# Nanobody variants against a DUF4258 protein

The target is a DUF4258 domain-containing protein from Alphaproteobacteria. Its binding site spans strands, helices and adjoining loops.

Target sequence: MFSISTKQARTDVKQSLTPSVATEKIRTLASDDNANWWTTDHYKKQLNERDTISSDIKQLLRTGYVYAEGTESSVSGLWKYRMEGKTPNSNNRTIVVVVIPDFSDRSIKFVTVFWRDSDG

Starting nanobody sequence: QLQLVESGGGLVQAGGSMRLSCAASGSIYGNNMGWHRQAPGKQRELVAAIFLDFTTYDDSVKGRFTISRDNTKNTVYLQMNSLKVEDTAVYYCARRERYGGSITPYWGQGTQVTVSS

The two are predicted to dock like this:
């Protein structure tokens, strides 16, 4: 009888990128003028209800670092990364942006942004 | 319900400038906002988009058009310089959203831009 080769179409269990590779690839995506940017209703609500640090997000995503291992997103094969850093407007505080990049699609989804010294 | 109202279109001579405005009924900063255009007999195409501090431009308008926004007025702008006859189209403001894998824009009514030689 015929077998269904769905496991052949997805032969690998995807792992998150190492922090150093994620840093490089996210910085590249943040500098890509043709990348598509998306967000969630939750993130939109956060921007409307909190101190926004959104003027620093572009600079953070171009110059910041991923330190932690990625965590699973709701989409199989896509991972959440925490991109962290200080910016000229951060007043010596660390900003954290959580994103879900899809490098093959040249897109990135914002999940949240917060100050590291809060429970974000 | 989201409302997008475009203004600023009209007739302009080639080489001239024009600024389009799109007033939104809600916050625009956390949204992917864009300008699209549709020339007669052609598909509607992206001209420029803005999300947070990120901007995207079609190659045909890079260096001539600038997208911007004023968050206090919930308004998106398209500054169009060095206009060409080929820029003649209806320009639509959109909030660009993605559900599943599909982009599902919420459209305004459009504003006509006509560039005469």
């Amino acid at each position: 009888m015929f077998s269904i080769s769905t496991k052949q179409a997805r032969t690998d269990v995807k792992q998150s990128l190492t922090p150093s590779v994620a840093t490089e690839k996210i910085r590249t995506l943040a500098s890509d003028d043709n990348a598509n940017w998306w967000t969630t209703d939750h993130y939109k609500k956060q921007l409307n209800e909190r101190d926004t640090i959104s003027s620093d997000i572009k600079q953070l995503l171009r110059t910041g670092y991923v330190y932690a291992e990625g965590t699973e997103s709701s989409v199989s094969g896509l991972w959440k990364y925490r991109m962290e850093g200080k910016t000229p407007n951060s007043n010596n505080r660390t900003i954290v942006v959580v994103v879900i990049p899809d490098f093959s699609d040249r897109s990135i989804k914002f999940v949240t942004v917060f100050w590291r010294d809060s429970d974000g | 319900q989201l409302q997008l109202v475009e203004s600023g279109g009209g007739l302009v001579q080639a080489g001239g400038s024009m600024r389009l405005s799109c007033a939104a009924s809600g916050s625009i900063y956390g949204n992917n906002m864009g300008w699209h255009r549709q020339a007669p007999g052609k598909q509607r195409e992206l001209v420029a988009a803005i999300f947070l501090d990120f901007t995207t431009y079609d190659d045909s308008v890079k260096g001539r058009f600038t997208i911007s926004r004023d968050n206090t007025k919930n308004t998106v702008y398209l500054q169009m310089n060095s206009l060409k006859v080929e820029d003649t189209a209806v320009y639509y403001c959109a909030r660009r959203e993605r559900y599943g894998g599909s982009i599902t824009p919420y459209w305004g009514q459009g504003t006509q831009v006509t560039v005469s030689s």

On the target, strand residues W37, W38 and F110 and helix residues L47, I57 and L61 offer hydrophobic surface. Charged groups include K44 and K58 in helices and D33 and D105 in loops.

All structures and binding effects described here come from computational prediction, not laboratory measurement. Numbering runs sequentially along each chain, without an antibody scheme, and CDR1 to CDR3 are the nanobody's binding loops. Each round makes replacements in the baseline, the best binder so far, and they carry forward only where stated.

## Round 1

What follows from L to M at position 52, in CDR2?

Predicted affinity falls. The leucine rests against target I57 and F110, whereas the methionine variant cannot be placed reliably. A branched side chain may suit this hydrophobic patch better than a flexible, linear one.

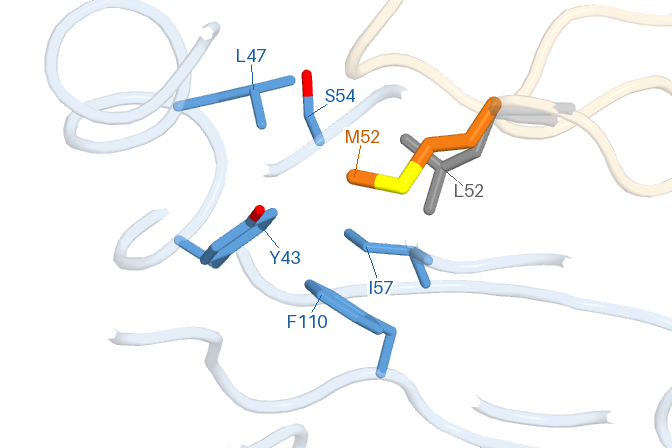
L to M at position 52, with the old side chain gray, the new one orange and target residues, including I57 and F110, blue. The close-ups each come from a single predicted structure, whose polar contacts are dashed; some don't hold up in repeat predictions, and the text doesn't count them.

## Round 2

How does F to R at position 54, in CDR2, fare?

Predicted binding is weaker. Phenylalanine contacts target A30, W37, K58 and L61, and with arginine the binding geometry becomes uncertain. A positive charge probably sits poorly among nonpolar groups and beside a lysine.

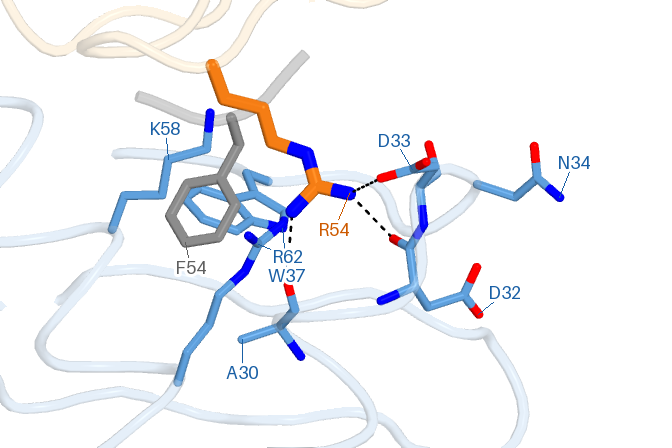
F to R at position 54, near target A30, W37 and K58.

## Round 3

What does R to I at position 98, in CDR3, do?

It is expected to reduce affinity. Arginine lies against target W38, forms a salt bridge with D105 and hydrogen-bonds to S107. An isoleucine side chain cannot supply those polar interactions, which may explain why no dependable complex emerges.

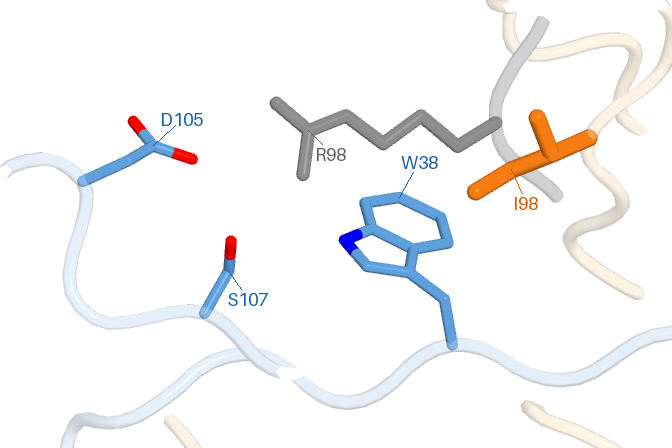
R to I at position 98, with target W38, D105 and S107.

## Round 4

What is the effect of F to D at position 51, in CDR2?

The replacement is computed to be unfavorable. The ring meets target W37, T39 and F110, while the aspartate variant has no well-defined placement. Burying a negative charge against aromatic surface is a plausible cost.

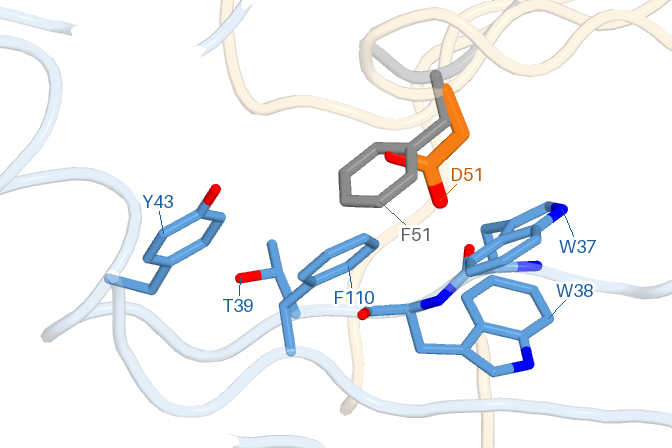
F to D at position 51, overlaid on the baseline pose beside target W37, T39 and F110.

## Round 5

How does CDR3 respond to R to F at position 98?

Predicted affinity falls, and the docking is uncertain. A ring could in principle stack on target W38, but it cannot reproduce arginine's bonds to D105 and S107. Together with round 3, this suggests that hydrophobic bulk alone is insufficient here.

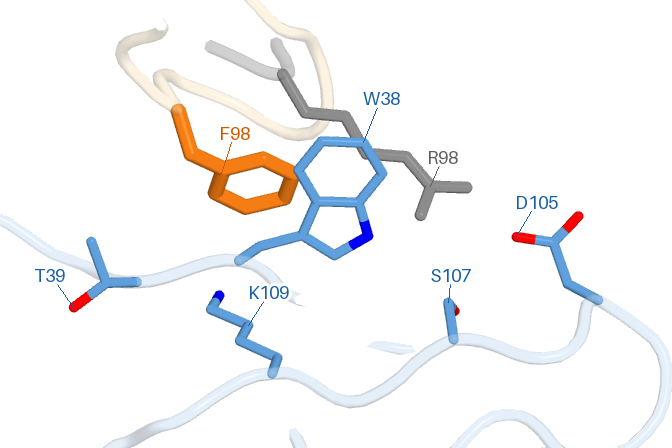
R to F at position 98, with target W38, D105 and S107.

## Round 6

What comes of T to Y at position 55, in CDR2?

Predicted binding is about the same, so the baseline keeps threonine. That residue only grazes target D33, and tyrosine merely brushes D33 and K58. Neither side chain seems to contribute much.

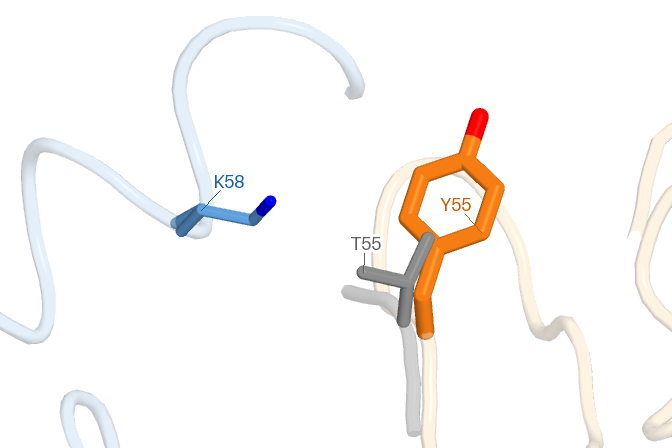
T to Y at position 55, beside target K58.

## Round 7

What happens with T to D at position 56, in CDR2?

It is predicted to be damaging. Threonine leans on target N34, but the aspartate variant finds no convincing fit. Repulsion from neighboring target D33 is one possible reason.

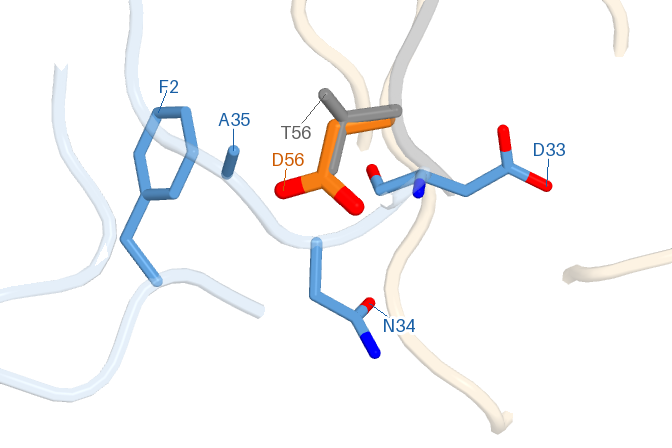
T to D at position 56, near target D33, N34 and A35.

## Round 8

How do N to D at position 31 in CDR1, F to A at position 51 and T to S at position 56 fare together?

The set is predicted to be tolerated, with no clear gain, and is not kept. Binder D31 forms a salt bridge with target K44 in place of a hydrogen bond. Alanine retains contact with target W37 but loses T39 and F110, and serine gives up N34 to skim D33 and A35. Gains and losses may cancel, but a ring at position 51 appears dispensable in this combination.

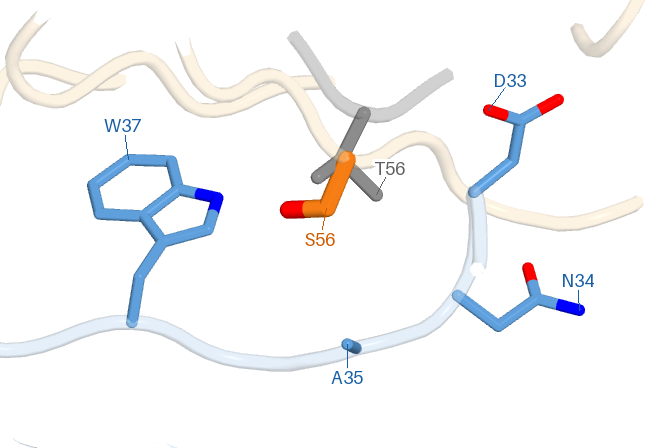
T to S at position 56, near target D33, N34 and A35.

## Round 9

What does T to K at position 56 do?

Predicted affinity rises sharply, and this variant becomes the baseline. Where threonine touches target N34, lysine hydrogen-bonds to N36 and lies along W37. Its long carbon chain and polar tip seem suited to that pairing. Nearby, binder F54 gains contact with target F110, and binder D53 now bonds to the backbone of target K58 instead of using its own backbone to engage that residue.

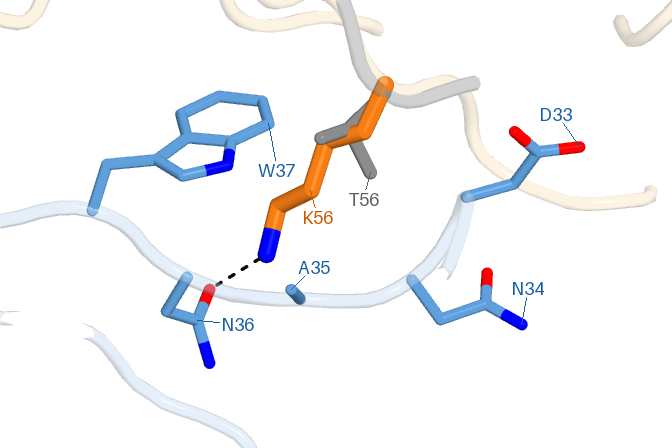
T to K at position 56, with target N34, N36 and W37.

## Round 10

What results from N to Y at position 31, F to I at position 54 and K to T at position 56?

Predicted binding is much weaker, with no trustworthy arrangement of the chains. In the baseline, asparagine bonds to target K44, phenylalanine meets W37, K58 and F110, and lysine engages N36 and W37. Undoing round 9 may contribute, but the replacements cannot be judged separately.

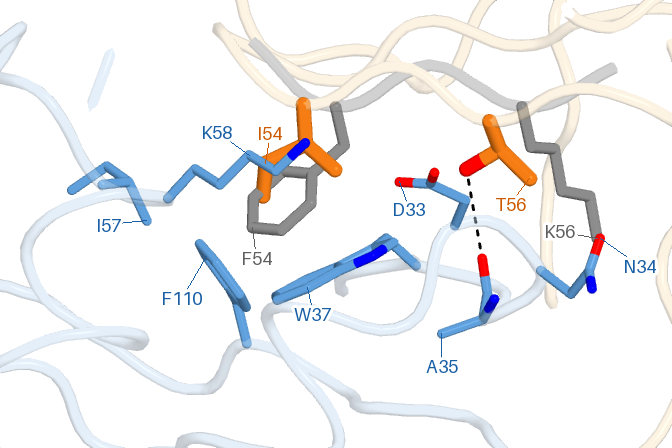
F to I at position 54 and K to T at position 56, near target W37, K58 and F110.

## Round 11

What results from N to Y at position 31, F to N at position 51 and F to L at position 54?

Predicted binding is much stronger, and all three replacements enter the baseline. Binder Y31 rests on target K44 without the earlier hydrogen bond. Binder N51 gives up target T39 and F110 but stays against W37 and bonds to its backbone. Binder L54 keeps target W37, K58 and F110 and adds L61.

Elsewhere, the backbone of binder G30 bonds to target T39, while binder N32 trades its bond to the target W37 backbone for contact with W38. An amide facing the strand and a leucine on nonpolar surface plausibly work well together, though no single replacement can take the credit.

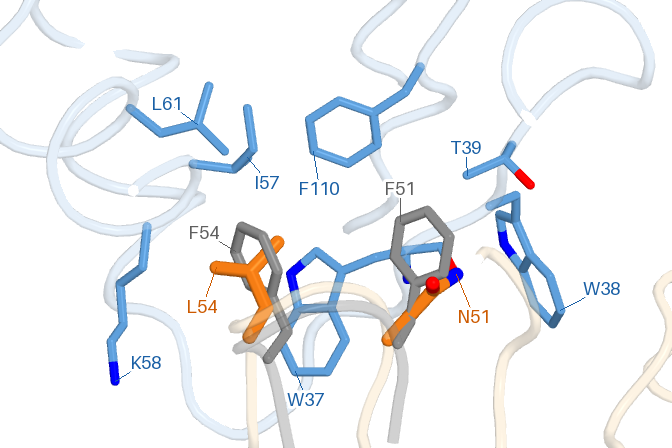
F to L at position 54 and F to N at position 51, with target W37, L61 and F110.

## Round 12

How does Y to D at position 31 compare with the baseline?

Predicted affinity falls. Aspartate makes a salt bridge with target K44, and binder N32 and K56 gain hydrogen bonds to the target backbone, so the contacts do not readily explain the result. Tyrosine's packing against K44 may be worth more than a charge pair that must compete with water.

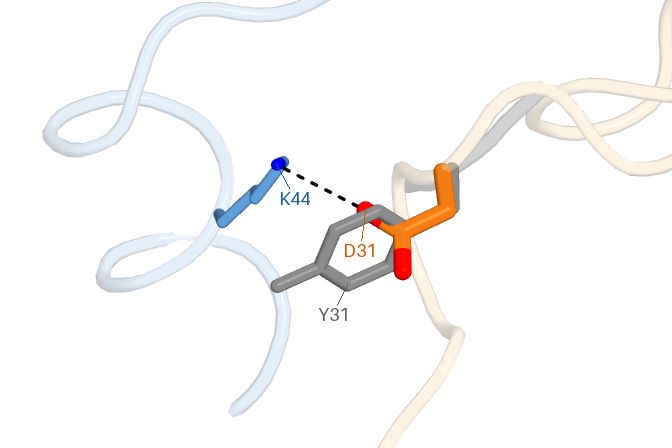
Y to D at position 31, beside target K44.

## Round 13

What follows from K to V at position 56?

It is expected to reduce affinity greatly. In this baseline, lysine touches target D33, A35 and W37 and hydrogen-bonds to N36 and the A35 backbone. The valine variant cannot be positioned with confidence, perhaps because its side chain offers these polar groups no bonding partner.

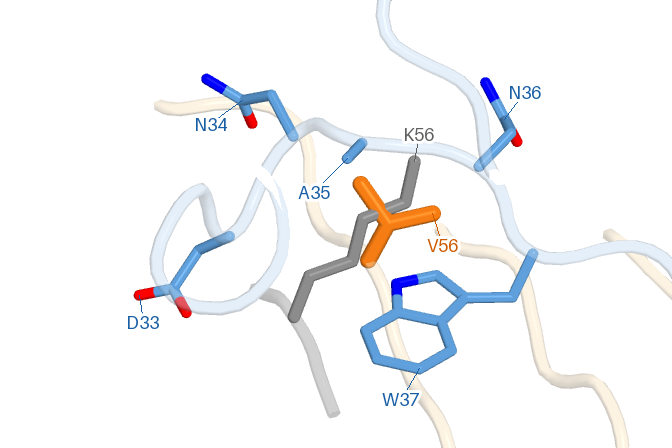
K to V at position 56, with target A35, N36 and W37.

## Round 14

What is the effect of N to D at position 32, in CDR1?

The replacement is computed to be highly unfavorable. Asparagine sits against target W38, and with aspartate the complex is poorly defined. Their shapes are similar, so the likely problem is the added charge or the loss of a hydrogen-bond donor beside the strand.

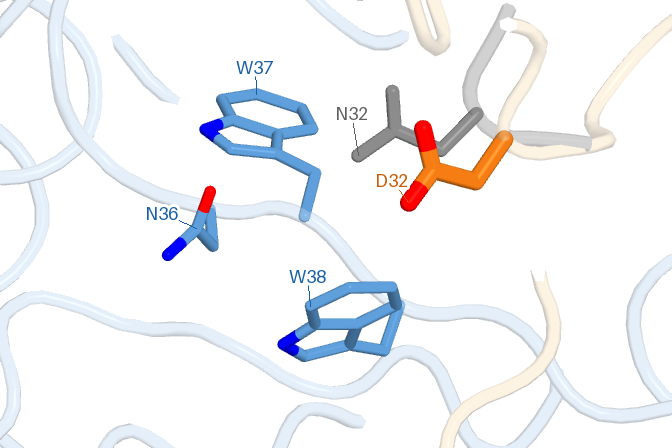
N to D at position 32, near target N36, W37 and W38.

## Round 15

What comes of T to F at position 55?

Predicted binding is weaker. Threonine makes glancing contact with target W37 and K58, and phenylalanine only with W37. Although binder N32 and K56 gain hydrogen bonds, binder L52, L54 and K56 lose packing against target I57, L61 and D33, respectively. The ring may unsettle its CDR2 neighbors in this baseline, a cost not apparent with tyrosine in the starting design.

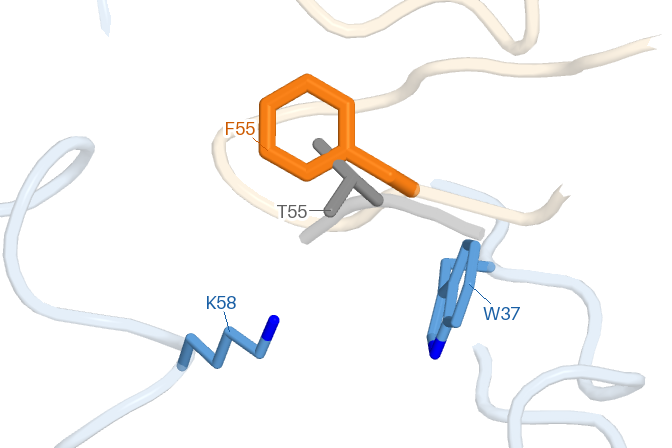
T to F at position 55, beside target W37 and K58.

## Round 16

How do Y to S at position 31, L to D at position 54 and R to S at position 96 in CDR3 fare together?

Predicted affinity falls steeply, leaving no reliable binding mode. The original residues supply tyrosine's contact with target K44, leucine's with W37, K58, L61 and F110, and arginine's hydrogen bond to N36. Charge at position 54 is a reasonable suspect, given round 2, but is not isolated here.

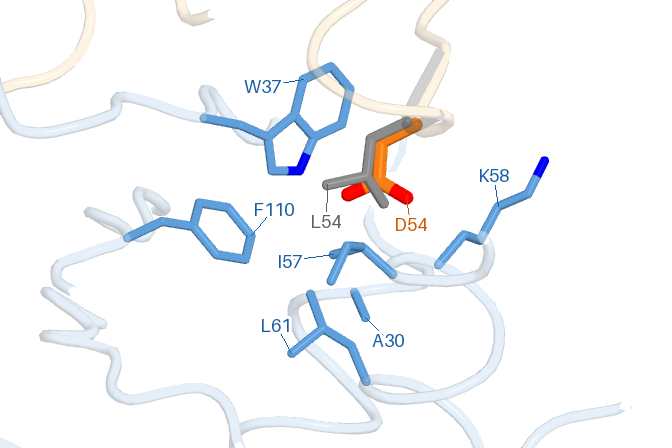
L to D at position 54, overlaid on the baseline pose near target W37, L61 and F110.

## Round 17

What happens with Y to L at position 29 in CDR1, Y to D at position 31 and L to W at position 52?

The combination is predicted to be severely damaging, and its interface is unresolved. Binder Y29 ordinarily touches target L47 and bonds to S54, while binder L52 nestles among target T39, Y43, L47, I57 and F110. Tryptophan may crowd that pocket, and aspartate at position 31 is already computed to be unfavorable alone. Each replacement's share remains unknown.

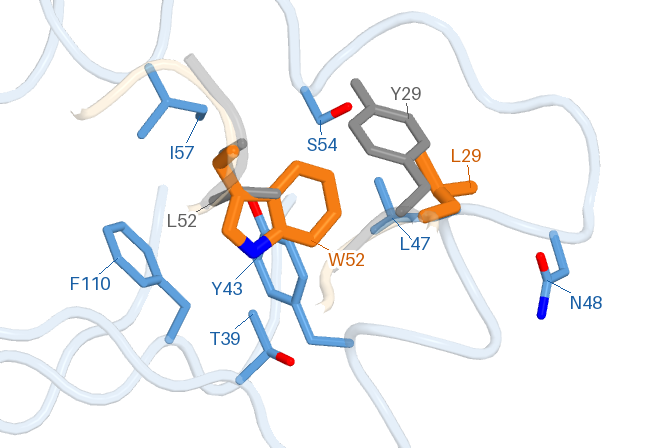
L to W at position 52 and Y to L at position 29, overlaid on the baseline pose near target L47, S54 and I57.

## Round 18

What does K to T at position 56 do on its own?

It is expected to enhance affinity, and threonine joins the baseline. Lysine's contacts with target D33, N36 and W37 go, but threonine fits against N34 and A35 and keeps the bond to the A35 backbone. New hydrogen bonds link binder N32 and the T55 backbone to target W37, and the binder Y57 backbone to that of target D33.

The shorter residue may let CDR2 settle closer. The preference is opposite to that in round 9, suggesting that it depends on the replacements from round 11.

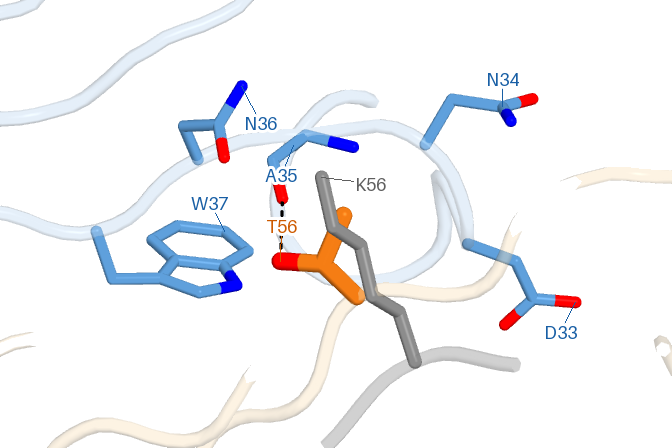
K to T at position 56, with target D33, N34 and A35.

## Round 19

How does N to R at position 32 fare?

Predicted binding is far weaker. Asparagine bonds to the backbone of target W37 and lies against W38, whereas the arginine variant yields no credible placement. With round 14, this suggests a preference for a compact, neutral side chain.

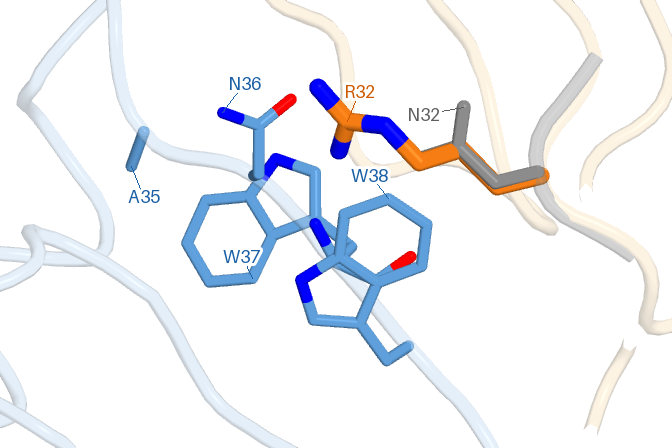
N to R at position 32, overlaid on the baseline pose beside target W37 and W38.

## The best design

The round 18 variant ranks highest, with far stronger predicted binding than the start. It carries N to Y at position 31, F to N at position 51 and F to L at position 54, with position 56 back at threonine.

Final sequence: QLQLVESGGGLVQAGGSMRLSCAASGSIYGYNMGWHRQAPGKQRELVAAINLDLTTYDDSVKGRFTISRDNTKNTVYLQMNSLKVEDTAVYYCARRERYGGSITPYWGQGTQVTVSS

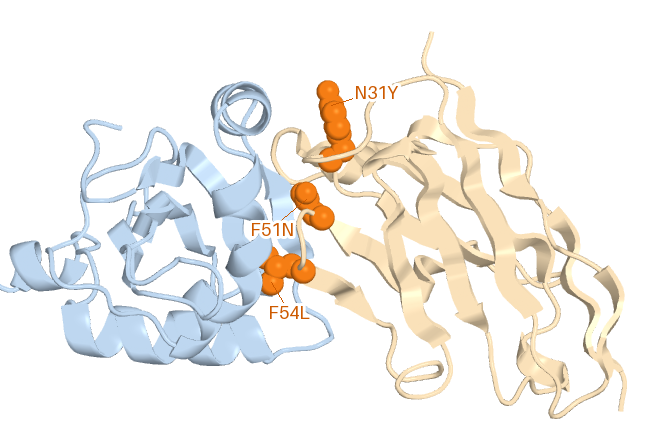
The final complex, with the target pale blue, the binder pale orange and side chains that differ from the start as orange spheres.

## What this target wants from a binder

The predictions favor a hydrophobic center in CDR2, with binder L52 against target Y43, L47, I57 and F110, and binder L54 against target W37, K58, L61 and F110. Alongside, the neutral amides of binder N32 and N51 bond to the target W37 backbone.

Around that center, the favored binder sets Y29 against target L47 and S54, Y31 against target K44, and R98 against target W38 and D105. Position 56 does best with a hydrogen-bond donor, lysine or threonine depending on its neighbors.

The predictions argue against charge at positions 32, 51 and 54, aspartate in place of binder Y31 or T56, methionine at 52, valine at 56 and hydrophobic replacements at 98. Aromatic bulk at position 55 brings no predicted benefit.